The target was a VOC domain-containing protein: MKEAVSPFHLAIPVYNLNTCRTFYRDVLGCEEGRSSDHWVDFNFFGHQLVIHYKPKESKADLHTNPVDGKEVPVPHFGVVLSWDIFHAFAEDLKSKNIEFIIEPYTRFEGLVGEQATMFFYDPSGNALEFKAFKDMNQLFAK

The starting binder was an antibody Fv: VH: QVQLVQSGAEVKKPGASVKVSCKAFGYTFTDREIHWVRQAPGQGLEWVGWISAYSGKTNYAQKFQGRVTMTRDTSISTAYMELSRLRSDDTAVYYCARLHSLGLSMFIWGQGTMVTVSS VL: DIQMTQSPSSVSASVGDRVTIACRASESIKHNLNWYQQRPGKAPQLLIYAASSLESGVPSRFSGSGSGTDFTLTINSLQPEDFATYYCQQGWRRPLTFGGGTKLEIK

Here is the predicted structure of the unmutated complex.
Amino acid sequence: MKEAVSPFHLAIPVYNLNTCRTFYRDVLGCEEGRSSDHWVDFNFFGHQLVIHYKPKESKADLHTNPVDGKEVPVPHFGVVLSWDIFHAFAEDLKSKNIEFIIEPYTRFEGLVGEQATMFFYDPSGNALEFKAFKDMNQLFAK
Amino acid sequence: QVQLVQSGAEVKKPGASVKVSCKAFGYTFTDREIHWVRQAPGQGLEWVGWISAYSGKTNYAQKFQGRVTMTRDTSISTAYMELSRLRSDDTAVYYCARLHSLGLSMFIWGQGTMVTVSS
Amino acid sequence: DIQMTQSPSSVSASVGDRVTIACRASESIKHNLNWYQQRPGKAPQLLIYAASSLESGVPSRFSGSGSGTDFTLTINSLQPEDFATYYCQQGWRRPLTFGGGTKLEIK
């Protein structure tokens, strides 16, 4: 029998509940769960994501000017998708005016460990990464 | 205090080109795309295209492909739209607009630039 | 391309009236429908996003509803400053497209 992987649970702060609700529900295609005036649960690719309204504090702008190489924000979160789902999702996002931090691209094309990745922000500046491996057995490879 | 300030009105003859500027204030210019939308007198809004302020990558509506060029200068936080081979039906107010929020497609608009094409 | 059909093209109403403007998309855009107000000689201004969420500073007499393909903007208790043209816009897919507009004339 296969062992089921337990769903991951994550809560993130958002600074406009309705804007982020629309983003996760409609742009990312996440079904809503329970909600209140200040939080919303989502089915985030089979995991539980909660967005919590938090009044904006005096935070510095989190967007930085990347150098010629790729710079990734920390923290970031997301899921590893199947190869075909990743590429279909990436094309869908491109049609929706997503402003990518890192546009979808493939690494190690045609080689062992071939993978794809993309990064973007939600409306509150939380960073998301989606990945795919051509061969999923490479996810934890050494 | 996000604000987009556009260049002044232009009068052009058919066959000429026009270049409209859009200077951004109150945010980090490279953080948001700039879109261009036009409105002919008494008519609705027509999307022309967009430019990434960060990379300079562009996408134009099919109708304008080959006649429009969008550029930007990040050192002065300014986007540009140039329309060539002008015709009388290019007479319109040209708006630049910024996306209001990351990942959503709704606009904050500049004041508009009237371009009149007449013989 | 997603076509946006807006009706009526114009409406004449008195101060205090309730006005309803319809917008229809050629395919589902889920909740990704925005409404703008454009006063004569001015740039459009965002009123409503995500079908029903009011932009900051917009009076509560404005409301939006709908999802999928059929959307409505409602103005309760019309005021003189509401004389303007109203546009819907889908923010779902490129190219971004607008309805044809509804001119609201106040008697």

The site combined two helical stretches of the target, around N18–V27 and D92–K96, with loop residues from N97 to E103 and a patch at Y121–P123. Residues are numbered sequentially along each chain. All structures and binding effects described here were predicted, and none was measured.

The first trial paired heavy-chain H35D with light-chain K30N. The histidine had grazed target N97, and the lysine had rested against target D26. The variant was predicted to bind far less strongly than the starting design. It could not be placed reliably on the target, so neither substitution could be singled out.

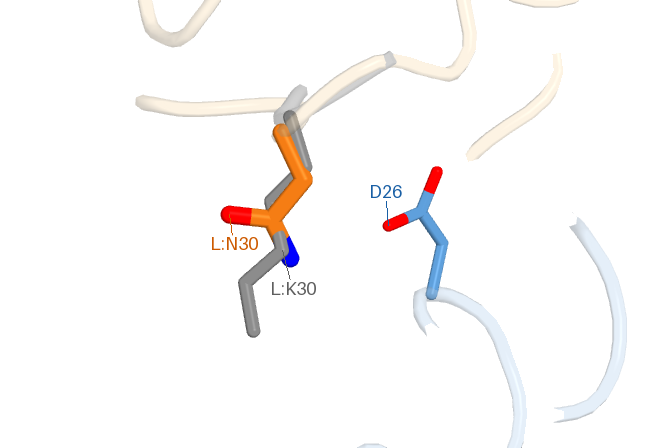
Light-chain K30N beside target D26, with the old side chain in gray, the new one in orange and the target in blue. The close-ups each come from a single predicted structure, whose polar contacts are dashed; only those that persist from model to model count as bonds in the text.

Next came heavy-chain G103Y, at a CDR-H3 glycine with no consistent target contact. Predicted binding was severely impaired. No dependable pose emerged, but the loop may have needed glycine's small size or its unusual backbone freedom.

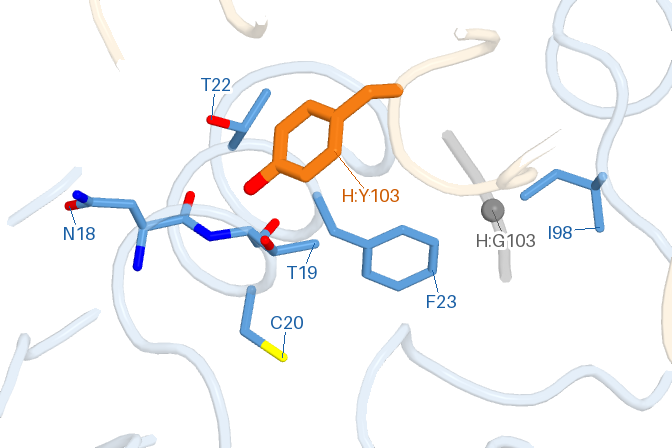
Heavy-chain G103Y, overlaid on the earlier pose, with target N18, T19, C20, T22, F23 and I98.

Light-chain W92R replaced a CDR-L3 tryptophan that lay against target D26 and K96. It made modelled binding much weaker. The new contacts were uncertain, though trading a broad aromatic surface for a positive charge beside a lysine was a plausible cause.

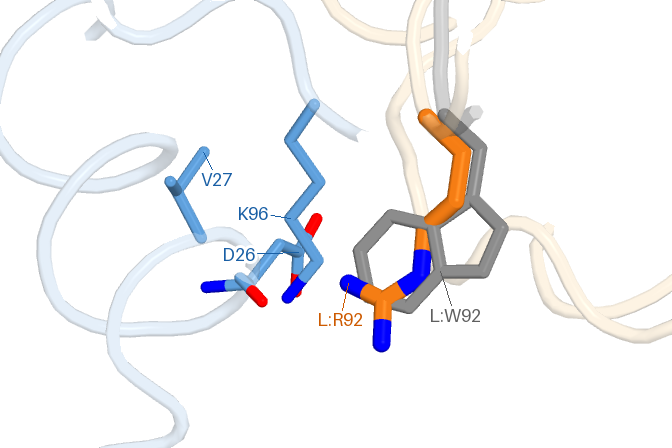
Light-chain W92R, overlaid on the earlier pose, with target D26, V27 and K96.

Heavy-chain L102P changed a CDR-H3 leucine that only brushed target P123. This variant was predicted to bind far more strongly than the start and became the best design so far. The proline nestled against target Y121 and P123, heavy-chain L104 also reached P123, and light-chain Y49 met target T19, although light-chain R94 lost a hydrogen bond to target N97. Proline restricts the backbone, so it may have held the loop in a shape that fitted this patch.

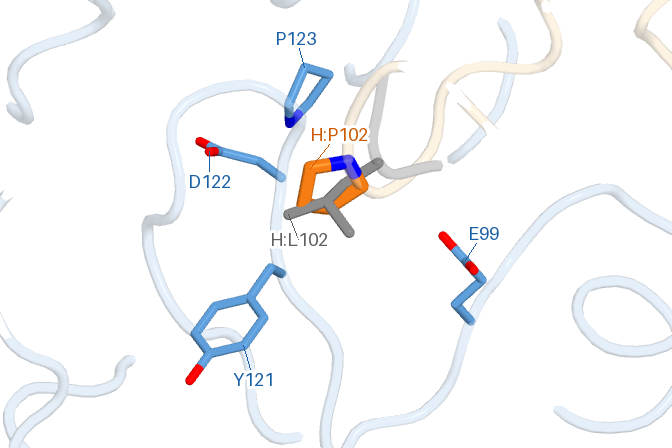
Heavy-chain L102P with target E99, Y121, D122 and P123.

On that background, light-chain N32L replaced a CDR-L1 asparagine that hydrogen-bonded to target D26. Computed binding improved, and the substitution was kept. The leucine lay against target T22, D26 and V27. Light-chain H31 lost a backbone hydrogen bond to target D26, while light-chain R94 regained its bond to target N97. Covering the helix's nonpolar atoms was apparently worth more than the polar contacts given up.

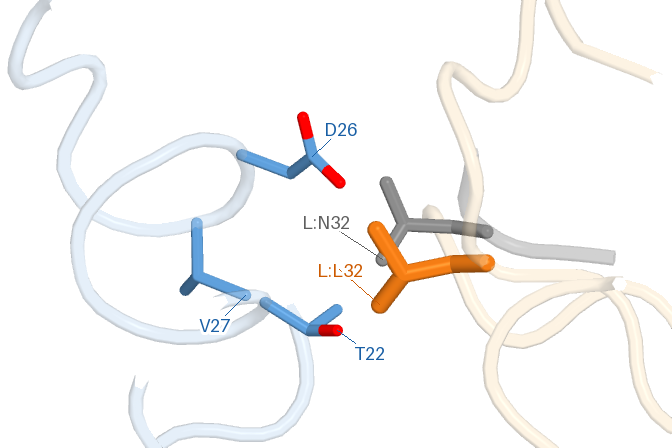
Light-chain N32L with target T22, D26 and V27.

Heavy-chain G103N returned to the glycine, which by now skimmed target F23, V27, N97 and I98. It made predicted binding much weaker than that of the best design so far. The asparagine contacted target F23 and I98 and hydrogen-bonded to the backbone of E99 and Y121, but the pose shifted, and heavy-chain S105 and light-chain R94 lost contacts. Making room for a side chain probably disturbed the surrounding fit.

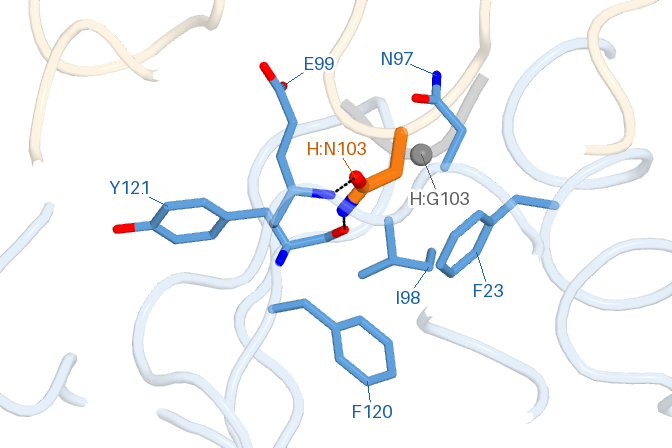
Heavy-chain G103N with target F23, N97, I98, E99, F120 and Y121.

Heavy-chain E33N/L99T changed two residues that both touched target E99, with the CDR-H1 glutamate also making a backbone hydrogen bond and bringing two negative charges together. The variant was expected to bind more strongly than the best design so far, and both substitutions were carried forward. Both new residues still touched E99, and the threonine hydrogen-bonded to it. Among other shifts, target N97 gained a hydrogen bond from heavy-chain W50 and lost one from light-chain R94. Less repulsion and a new polar partner could each have helped, but they were not tested separately.

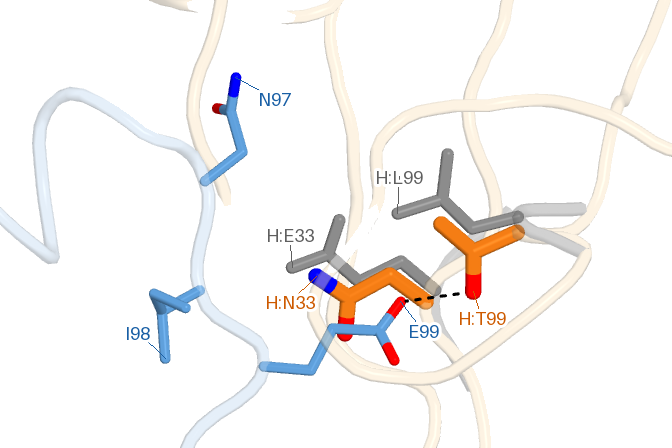
Heavy-chain E33N/L99T with target N97, I98 and E99.

The next trial combined heavy-chain S105E with light-chain R94A. The serine had lightly touched target K96 and N97, while the arginine had leaned on target S95 and shared a backbone hydrogen bond with it. Modelled binding was impaired. Alanine kept the backbone bond but lost the packing. The glutamate met target N97 and sat near the like-charged E99. Either effect might have outweighed a new salt bridge between heavy-chain R32 and target E99.

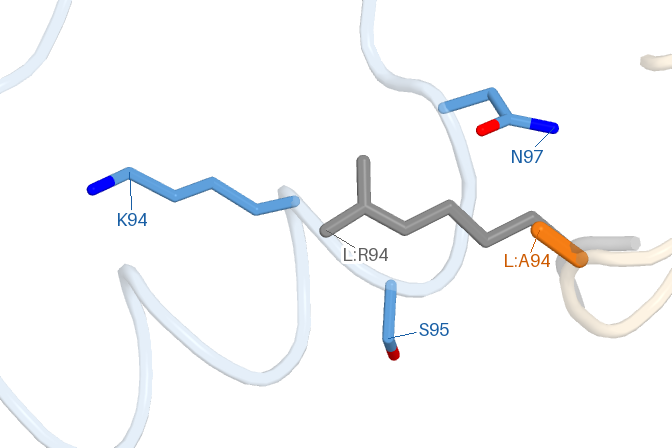
Light-chain R94A with target K94, S95 and N97.

Heavy-chain G103T came with light-chain L96F. The glycine had been in glancing contact with target F23, V27, I98 and E99, and the leucine with target N97. Together they made predicted binding weaker. Threonine settled against target F23 and I98, and phenylalanine against N97, but heavy-chain W50, P102 and L104 all lost contacts. The added bulk at either position may have displaced its neighbors.

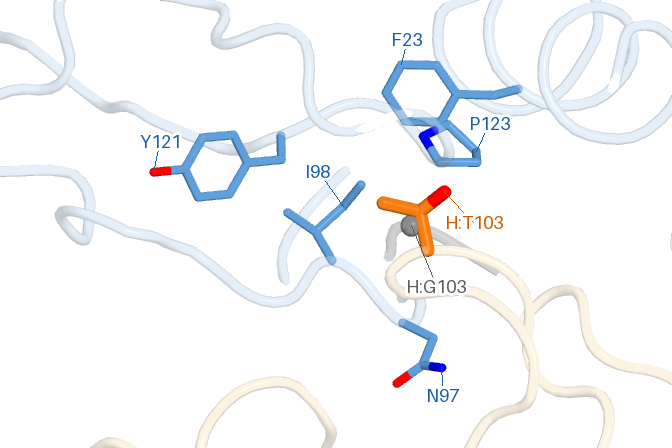
Heavy-chain G103T with target F23, N97, I98, Y121 and P123.

Light-chain H31N/L96G replaced that same leucine at the edge of target N97, along with a histidine that packed against and hydrogen-bonded to target R25 and D26. The variant was computed to bind less strongly than the best design so far. Asparagine scarcely reached those two helix residues, glycine made no lasting contact, and other contacts came and went. A looser hold on the helix was one possible cause, and the space left by the leucine another.

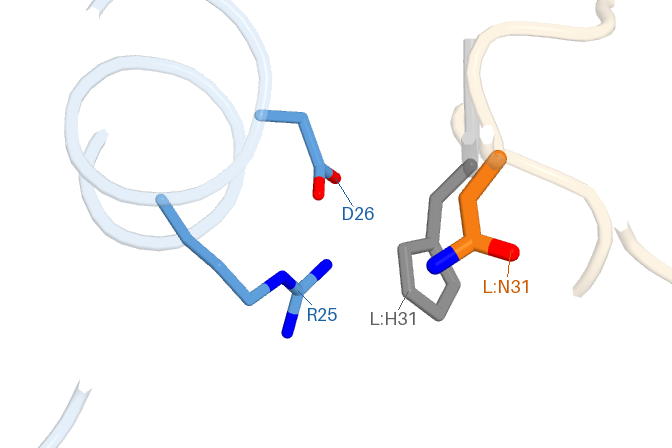
Light-chain H31N with target R25 and D26.

Light-chain H31E/S53N again changed the histidine at target R25 and D26, now with a CDR-L2 serine that touched and hydrogen-bonded to target N18. Predicted binding was roughly preserved, and the pair was not adopted. Asparagine maintained the serine's contacts. Glutamate formed a salt bridge with target R25 but lay close to D26, so attraction and repulsion may have cancelled.

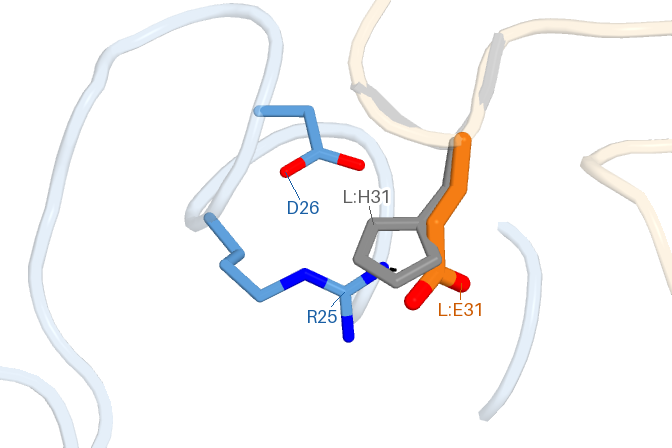
Light-chain H31E with target R25 and D26.

Heavy-chain D31R reversed the charge of a CDR-H1 residue that just reached target E99. It made little difference to computed binding and was not kept. The arginine only grazed target L62 and E99, suggesting that the position was too peripheral for its charge to matter much.

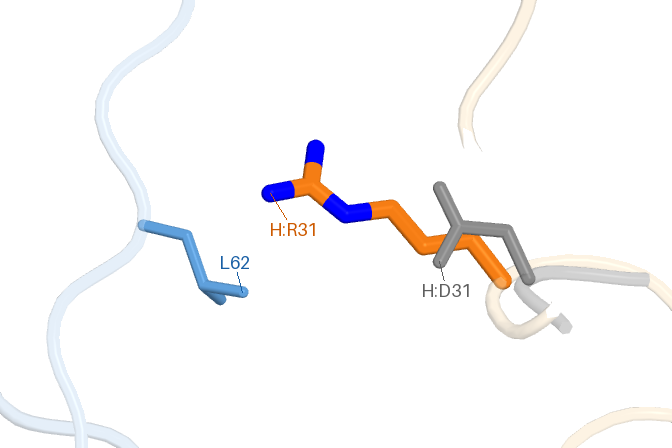
Heavy-chain D31R with target L62.

Light-chain A50K replaced a CDR-L2 alanine that sat against target T22. The variant was predicted to bind far less strongly than the best design so far. Lysine contacted target T19 and T22, but light-chain H31 lost its hydrogen bonds to target R25 and D26. The long, charged side chain probably kept the light chain from seating closely on the helix.

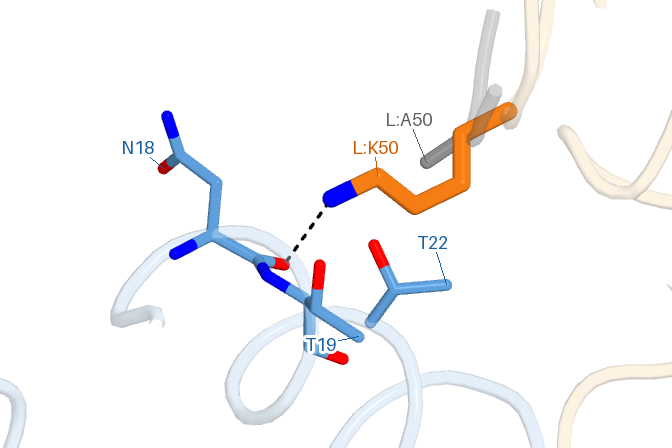
Light-chain A50K with target N18, T19 and T22.

Light-chain Y49R changed a framework tyrosine that hydrogen-bonded to target N16 and covered N18 and T19. Modelled binding was impaired. Arginine made only faint contact with target N16 and T19, and light-chain H31 and S53 lost packing too. A flexible, charged side chain seemed a poor stand-in for the flat ring and its hydroxyl.

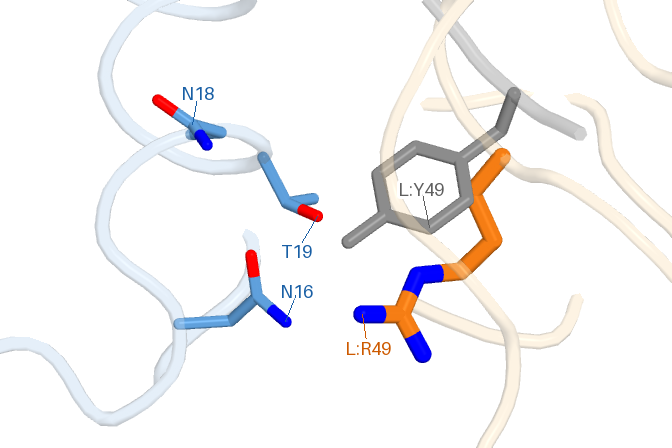
Light-chain Y49R with target N16, N18 and T19.

The best design overall carried heavy-chain E33N/L99T/L102P and light-chain N32L, and was predicted to bind far more strongly than the start: VH: QVQLVQSGAEVKKPGASVKVSCKAFGYTFTDRNIHWVRQAPGQGLEWVGWISAYSGKTNYAQKFQGRVTMTRDTSISTAYMELSRLRSDDTAVYYCARTHSPGLSMFIWGQGTMVTVSS VL: DIQMTQSPSSVSASVGDRVTIACRASESIKHLLNWYQQRPGKAPQLLIYAASSLESGVPSRFSGSGSGTDFTLTINSLQPEDFATYYCQQGWRRPLTFGGGTKLEIK

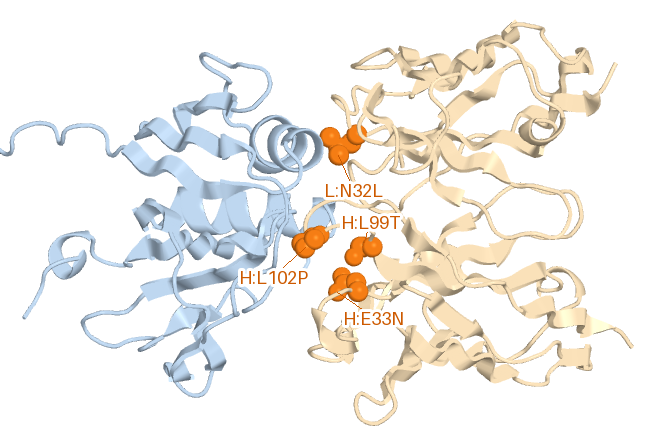
The final complex, with the target in pale blue, the binder in pale orange and the side chains that differ from the start as orange spheres.

Against this target, the predictions favored a CDR-H3 with proline at heavy-chain 102 against target Y121 and P123, followed by glycine at 103. Around target E99 they favored neutral polar residues, heavy-chain N33 and T99 taken together. Along the N18–V27 helix, the preferred light chain offered a nonpolar L32, an aromatic Y49 and a small A50, with H31 bonding to target R25 and D26. Light-chain W92, R93 and R94 covered the other helix, and heavy-chain K57 paired with target E103.

The predictions most clearly disfavored a side chain at heavy-chain 103 and long positive residues at light-chain 49, 50 or 92. Paired substitutions also hinted that acids pressed close to target E99 were best avoided. New contacts did not raise predicted binding when they came at too great a cost to the fit around them.